Mutating a helical minibinder against a Fic/DOC family protein

The starting design is a 70-residue minibinder that lays its first and third helices across a largely helical surface of a Fic/DOC family protein from Eubacteriales. Nothing here was measured in a binding experiment; all structures and effects are computed predictions.

Target sequence: MTFTYDNIYSNMIILIDHISMGVRFVPVKAFLVPSAMDELCHGFNTYREKESFDDLILSFAFILDFLCIHPFRDGNGRISRLLTLLLLYQAGFEVGRFISLERIIEESKVTYYDVLEKWWHENQHNPIPWIEYSLGVLIAAYKEFEEWVNLAENQRGSKTAMIKETILHLSGDFFIQDIEQACPNVSRPTIYRVLAILKDEGKVDCIVPGRNARWKRI

Starting binder: MPETPVEALRRVLREAINAIKSGDDEAFERAYRELEELARNTKDKQFKLLVEHIQKALASLHRPMKRKRQ

The predicted pose of the binder on its target:
């Protein structure tokens, strides 16, 4: 599947107005999938650059349209959930690095499918139930993260243990800022000290040193 | 005792959505003001970002029929 950002732009405004001329609700024929995906990507980037809609609205609309285009033989649901995580990261929402959004959606899958069916099959094609569900998932993730942080602080009391647990839950490479966001009561000098200890233990490594050092878990 | 900020956010989101669905502009404005207070009162940068994005999203979904209706 090839994406270009140049050909998709007009459709996202209409999602908000319930006139819904841009987000699809009818399956896309297989031979039209590449152009539909180009249209989706271009529209998303165009409206994001205009800043006329909130990034969360744009992200949720992107996912709704992606699911209707259904570009892969299998795994579109799983891919959509990965794309949700990536789009939220781009909008500045990093809670998905610590809390599984996929698990939260799975635990509420009855509602997930209900709001999708309403979008696809009800005559009004109202996007509000999908947007409400999607915001609810994000809020639930923040609630779980808040509870996790409070529990870790109360039970461990050790800043070292909190940093170690944070690193274990991060996916991929990480930066000091990722640990600072997850551990707001821990100073940057303390983070550096713990990372040095973990590096000596062979648990992490610094890939790119410097002010914006990039680290990985081994 | 009182609800946490995240619990308040979830309640206010539901109230705002219900107000949009029913066209109840007074209920929407009450919910929106509560969101403003949540954003103002928090020191958590990530929570503040979430609240501000939800405010903007709700404002774009809300279309008062007659803002000057009396």
């Amino acid at each position: 599947m090839t994406f270009t950002y140049d050909n998709i732009y007009s459709n996202m405004i209409i999602l908000i107005d319930h006139i819904s001329m841009g987000v699809r609700f009818v399956p896309v024929k297989a031979f039209l999938v590449p152009s539909a995906m180009d249209e989706l990507c271009h529209g998303f980037n165009t409206y994001r650059e205009k800043e006329s809609f909130d990034d969360l609205i744009l992200s949720f609309a992107f996912i709704l349209d992606f699911l209707c285009i259904h570009p892969f033989r299998d795994g579109n649901g799983r891919i959509s959930r990965l794309l949700t995580l990536l789009l939220l990261y781009q909008a500045g929402f990093e809670v998905g690095r610590f809390i599984s959004l996929e698990r939260i959606i799975e635990e509420s899958k009855v509602t997930y499918y209900d709001v999708l069916e309403k979008w696809w099959h009800e005559n009004q094609h109202n996007p509000i139930p999908w947007i409400e569900y999607s915001l609810g998932v994000l809020i639930a993730a923040y609630k779980e993260f808040e509870e996790w942080v409070n529990l870790a602080e109360n039970q461990r009391g050790s800043k070292t243990a909190m940093i170690k647990e944070t690193i274990l839950h991060l996916s991929g490479d990480f930066f000091i800022q990722d640990i600072e966001q997850a551990c707001p009561n821990v100073s940057r000098p303390t983070i550096y000290r713990v990372l040095a200890i973990l590096k000596d233990e062979g648990k992490v490594d610094c890939i790119v040193p410097g002010r914006n050092a990039r680290w990985k878990r081994i | 005792m009182p609800e946490t900020p995240v619990e308040a956010l979830r309640r206010v989101l539901r109230e705002a959505i219900n107000a949009i669905k029913s066209g109840d502009d007074e209920a929407f404005e009450r919910a929106y003001r509560e969101l403003e207070e949540l954003a103002r009162n928090t020191k958590d940068k990530q929570f503040k970002l979430l609240v501000e994005h939800i405010q903007k999203a709700l404002a774009s979904l809300h279309r008062p029929m007659k803002r000057k209706r009396q």

Binder helix 1 runs along the target from Ile128 to Lys143, with hydrophobic side chains in the middle and a salt bridge toward each end. Helix 3 covers neighbouring ground, including target Asp54, Phe93 and Tyr142. Each design is compared with the baseline, the best design so far, which is initially this starting sequence.

With Arg10→Met/Ser60→His, the modelled interface deteriorates. Arg10 on helix 1 only grazes target Gly136, Ile139 and Ala140, and Ser60 on helix 3 just reaches target Ile16, yet the mutant cannot be placed reliably. Such light contacts do not explain the result, and neither mutation can be singled out.

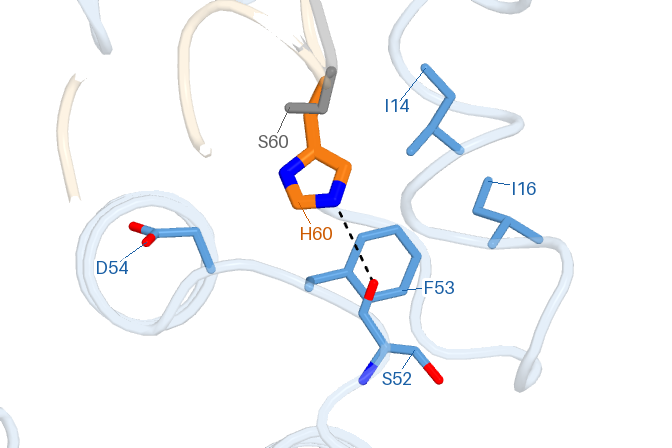
Ser60→His near target Ile16, Phe53 and Asp54, with the old side chain in gray, the new one in orange and target residues in blue. Each close-up shows one of several predicted models, with close polar atoms joined by dashes; the text follows the consensus of the predictions, so the two can differ.

Ser60→Tyr leaves the modelled interface about as good as before. The tyrosine hydrogen bonds to the backbone of target Ile16 and Asp17 and lies against both, as well as Phe53 and Ile57. Extra contacts evidently need not bring a net gain, and the baseline keeps its serine.

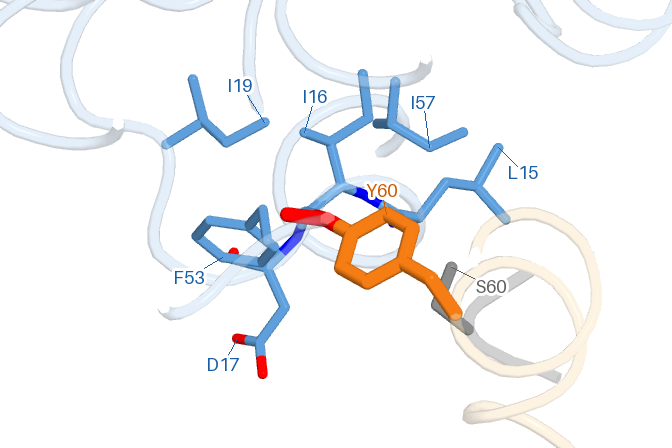
Ser60→Tyr with target Ile16, Asp17, Phe53 and Ile57.

Val6→Leu is predicted to destabilize the complex. The valine, early in helix 1, rests against target Lys143, whereas the leucine version has no dependable fit. Both are hydrophobic, so the extra length or different branching may be the difficulty.

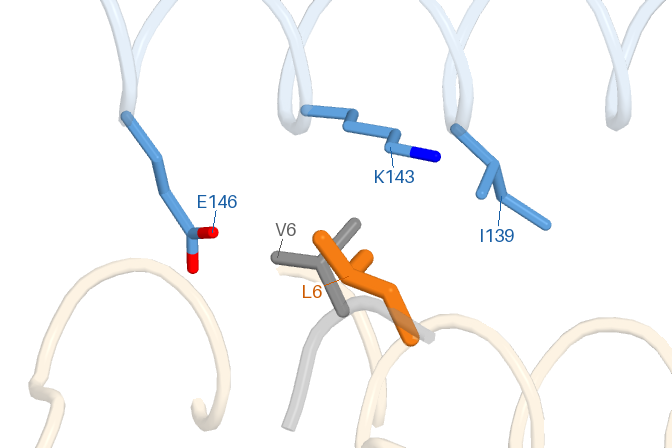
Val6→Leu beside target Ile139, Lys143 and Glu146.

Under Leu49→Trp/Leu50→Ala, the modelled interface deteriorates. On helix 3, Leu49 covers target Gly92 and Phe93, while Leu50 nestles among target Phe93, Leu138 and Tyr142. Enlarging one and shrinking the other leaves the binder's position uncertain, and either change could be responsible.

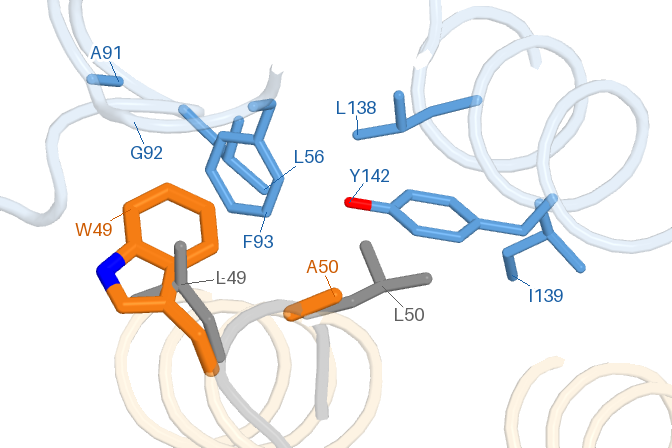
Leu49→Trp/Leu50→Ala overlaid on the baseline pose, near target Gly92, Phe93, Leu138 and Tyr142.

A single mutation, Leu50→Trp, is expected to destabilize the complex. No convincing arrangement replaces the leucine's packing against target Phe93, Leu138 and Tyr142. Tryptophan is chemically suited to these neighbours, but its broad, rigid rings probably have the wrong shape for the space.

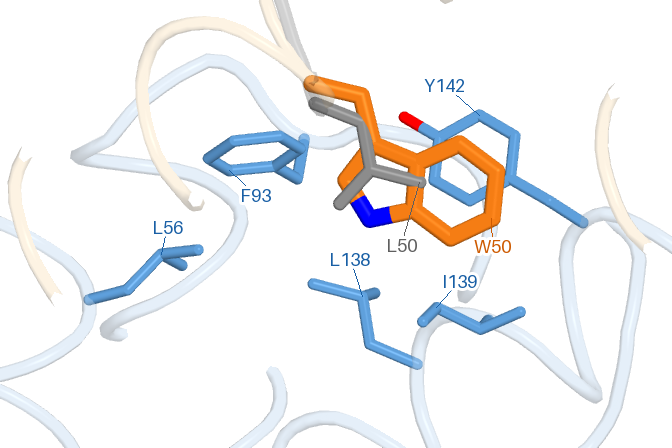
Leu50→Trp overlaid on the baseline pose, among target Phe93, Leu138 and Tyr142.

Gln46→Leu makes the modelled interface deteriorate. This helix 3 glutamine hydrogen bonds to the backbone of target Gly92 and to target Tyr142, which it also leans on. A leucine side chain can make neither bond, which may be why the mutant lacks a well-defined placement.

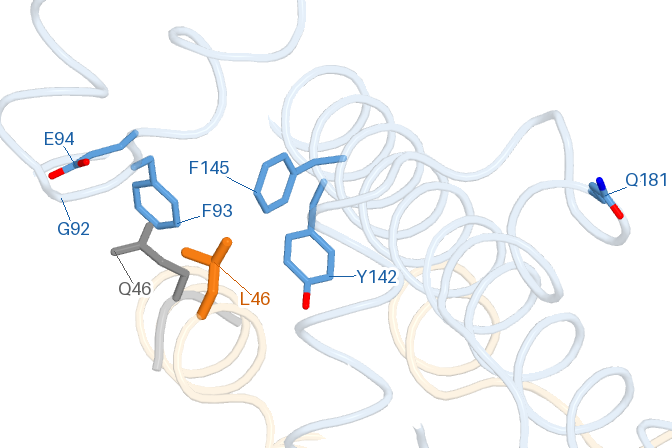
Gln46→Leu near target Gly92, Glu94 and Tyr142.

For Leu61→Arg, the prediction is a less stable complex. Leu61, late in helix 3, touches target Ile16 and Ile131, and with arginine there the docking becomes unreliable. Putting a charge between two hydrophobic side chains is a likely cost.

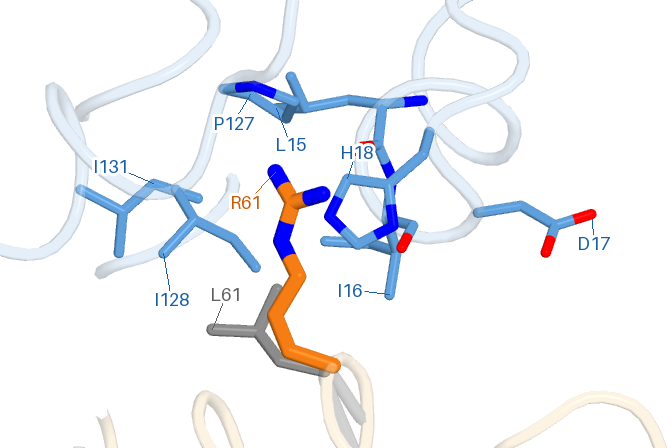
Leu61→Arg overlaid on the baseline pose, near target Ile16, Ile128 and Ile131.

Ile54→Arg is predicted to destabilize the complex. The isoleucine reaches from the middle of helix 3 to target Ile139, while the arginine design finds no clear seat. A long, charged side chain would presumably have to shed water here with little in return.

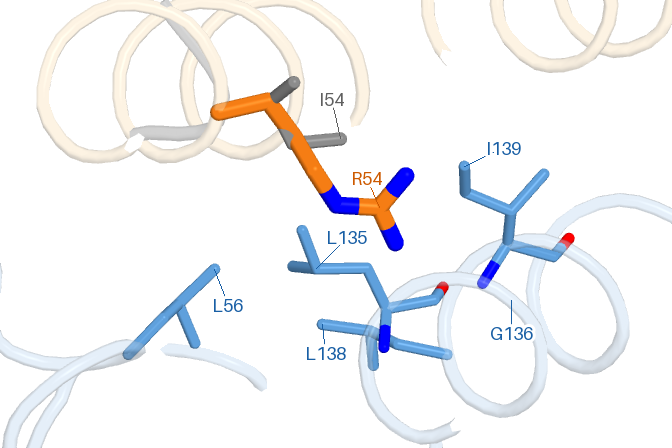
Ile54→Arg overlaid on the baseline pose, facing target Leu135, Leu138 and Ile139.

With Ile54→Val, the modelled interface improves. One carbon smaller, valine gives up the contact with target Ile139 and only brushes target Leu135. The binder shifts, and its Leu50 now meets Ile139, so the benefit may come from letting the helices settle differently. This design becomes the baseline.

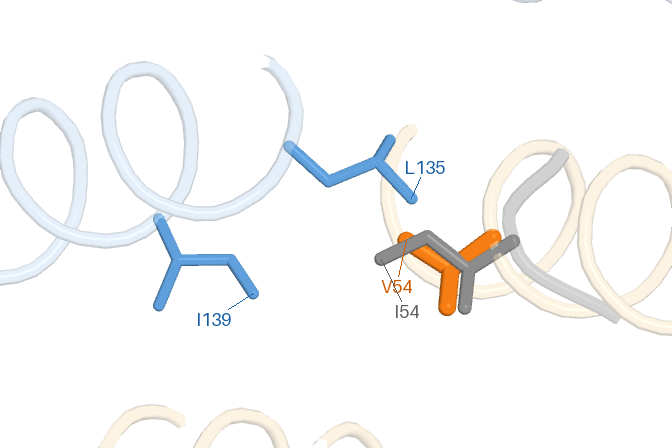
Ile54→Val with target Leu135 and Ile139.

Leu49→Lys destabilizes the predicted complex. Leucine lies over Gly92 and Phe93 in a target loop, and the lysine version cannot be positioned with confidence. A flexible chain with a charged tip is probably a poorer cover for the phenylalanine ring.

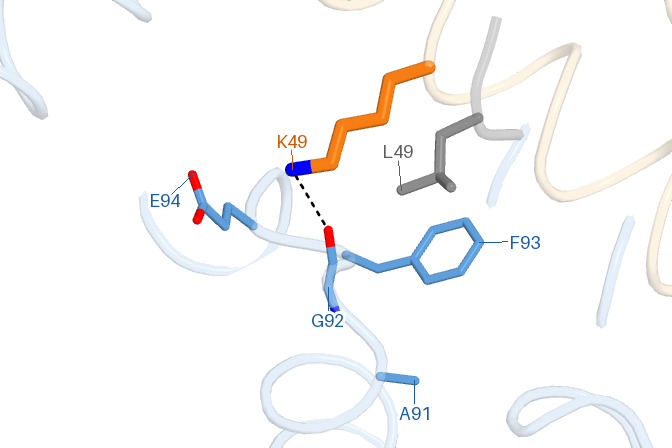
Leu49→Lys beside target Gly92, Phe93 and Glu94.

With Leu13→Phe/Ile17→Met, the modelled interface improves greatly. Phe13 keeps the leucine's contacts with target Leu135 and Ile139 and extends to Glu132. Met17 stays on target Glu132 but lets go of Ile128. Earlier in helix 1, the backbone of binder Val6 gains a hydrogen bond to target Glu146, and binder Glu7 and Arg10 settle against target Lys143 and Ile139, respectively, although binder Leu50 loses Ile139. Helix 1 seems better seated overall, but the credit cannot be divided between the mutations. Both join Val54 in the baseline.

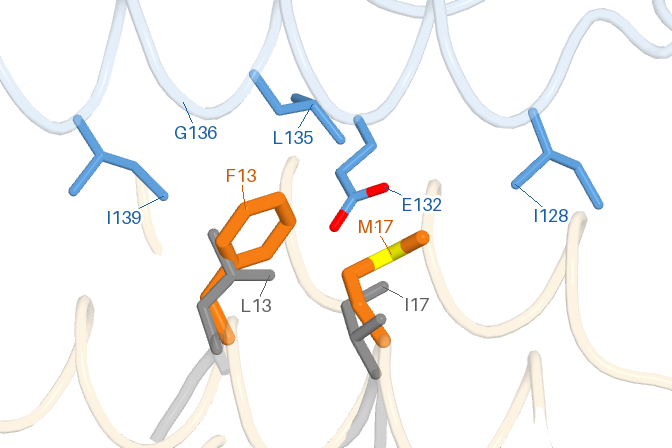
Leu13→Phe/Ile17→Met along target Ile128, Glu132, Leu135 and Ile139.

Lys21→Tyr is predicted to destabilize the complex severely. The lysine ties helix 1 to target Glu132 through a salt bridge, which neutral tyrosine cannot form. No trustworthy pose emerges, suggesting that this charge pair helps hold the helix in register.

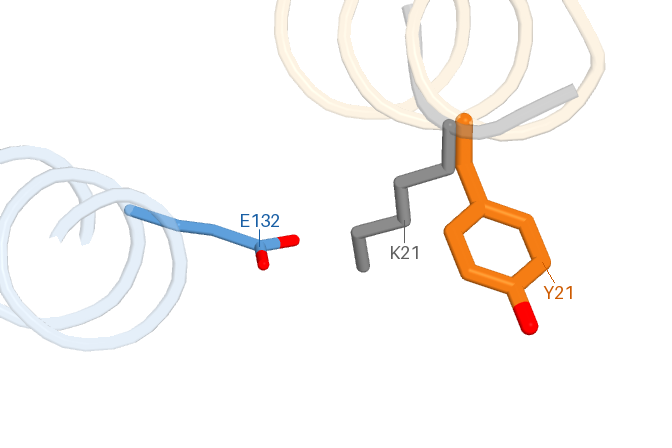
Lys21→Tyr overlaid on the baseline pose, opposite target Glu132.

After Gln46→Met, the modelled interface deteriorates sharply. In the current baseline, the glutamine hydrogen bonds to target Tyr142 and the backbone of Gly92 and Glu94, and also rests on Glu94. Methionine merely lies against Tyr142. On helix 1, Val6 loses its bond to target Glu146, Glu7 loses its packing against target Lys143, and Arg10 comes close to that lysine's like charge. With leucine and methionine both faring poorly, the amide's hydrogen bonds appear to be what matters.

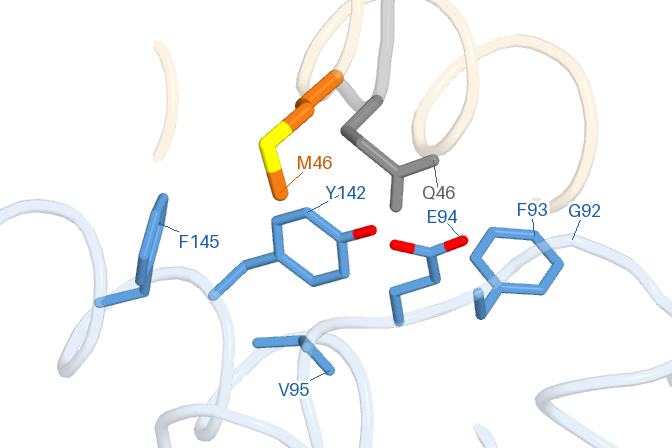
Gln46→Met near target Gly92, Glu94 and Tyr142.

Leu50→Ile strongly destabilizes the predicted complex. Moving the branch one carbon nearer the backbone turns a defined fit against target Phe93, Leu138 and Tyr142 into an uncertain placement. Alongside the earlier mutations here, this suggests that leucine's particular shape counts, and perhaps also its good fit to helical geometry.

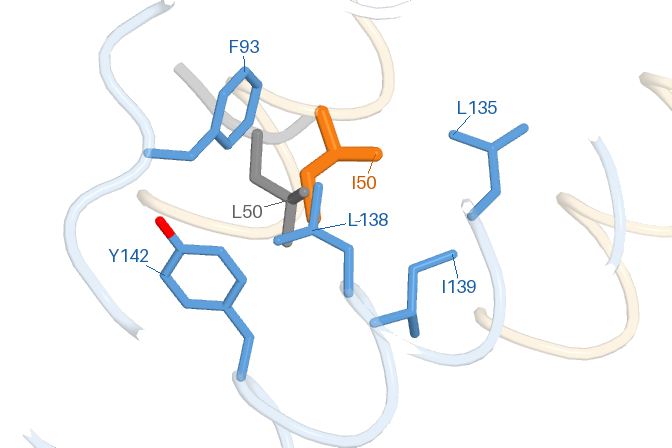
Leu50→Ile among target Phe93, Leu138 and Tyr142.

With Leu9→Phe, the modelled interface deteriorates greatly. The ring touches target Ile139 from helix 1, as leucine does, but the binder moves. Its Val6 loses the hydrogen bond to target Glu146, and its Glu7 and Phe13 no longer press against target Lys143 and Glu132, respectively. The added bulk may lever the helix out of position.

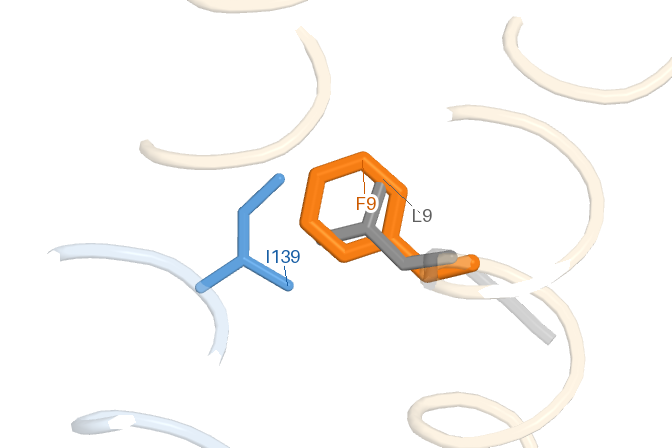
Leu9→Phe next to target Ile139.

Leu9→Glu is expected to leave the complex far less stable. A carboxylate is a poor substitute for leucine against target Ile139, and the binder has no reliable orientation. Position 9 apparently needs both hydrophobicity and moderate size.

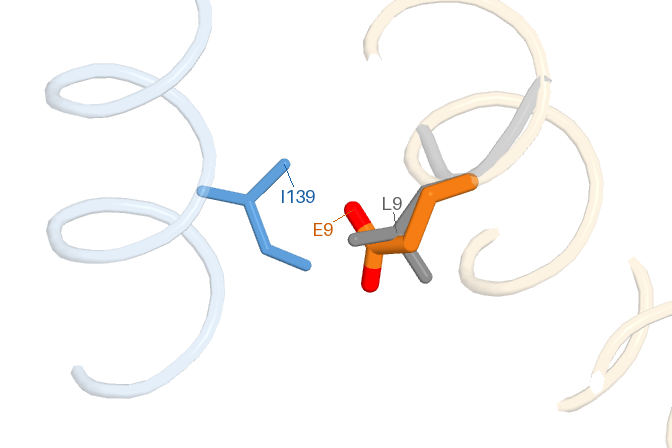
Leu9→Glu overlaid on the baseline pose, next to target Ile139.

Pro64→Tyr is predicted to stabilize the complex. The proline, near the end of helix 3, has no consistent contact with the target, whereas tyrosine lies against target Pro127 and Ile128. Binder Met65 also reaches Ile128, and binder His53 adds a contact with target Asp55. The ring covers fresh hydrophobic surface, and removing proline may also make the helix more regular. The mutation is kept.

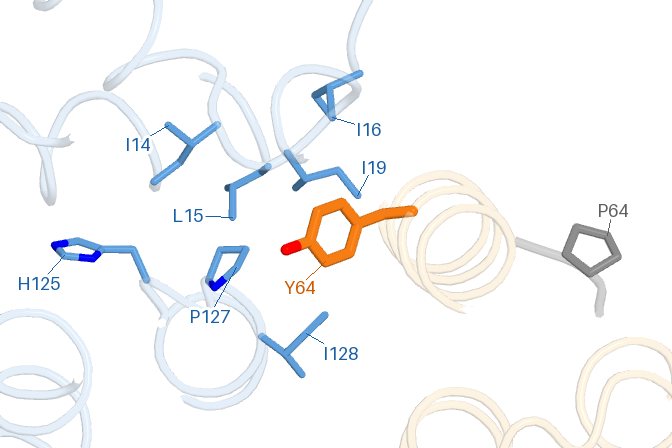
Pro64→Tyr near target Pro127 and Ile128, with the previous binder overlaid on the new pose.

The best design overall carries Leu13→Phe/Ile17→Met/Ile54→Val/Pro64→Tyr. Its interface is confidently predicted and greatly improved over the start.

Final binder: MPETPVEALRRVFREAMNAIKSGDDEAFERAYRELEELARNTKDKQFKLLVEHVQKALASLHRYMKRKRQ

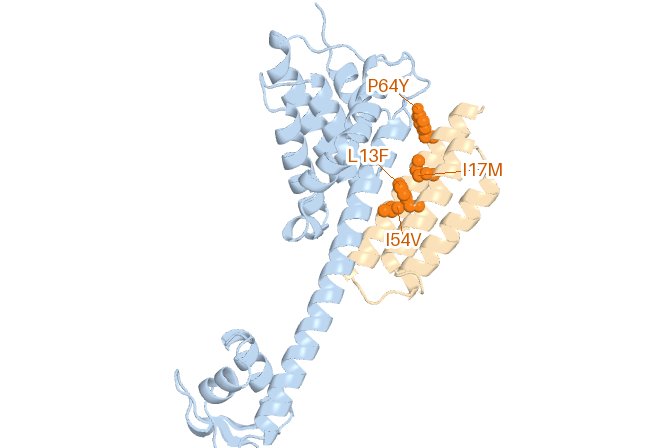
The final complex, with the target in pale blue, the binder in pale orange and side chains that differ from the start as orange spheres.

On helix 1, the predictions favor a hydrophobic middle flanked by complementary charges. Binder Leu9 and the Phe13/Met17 pair cover the stretch formed by target Glu132, Leu135 and Ile139, while binder Glu7 and Lys21 form salt bridges with target Lys143 and Glu132, respectively. A compact valine suits position 6.

On helix 3, they favor a hydrogen-bonding glutamine at 46, leucines at 49 and 50 against target Phe93, and a small valine at 54. Further along, binder Leu61 and Tyr64 cover the hydrophobic patch around target Ile128, while position 60 accepts serine or tyrosine. The predictions argue against charges at binder positions 9, 49, 54 and 61, against giving up the polar partners at 21 and 46, and against extra bulk or altered branching at 6, 9 and 50.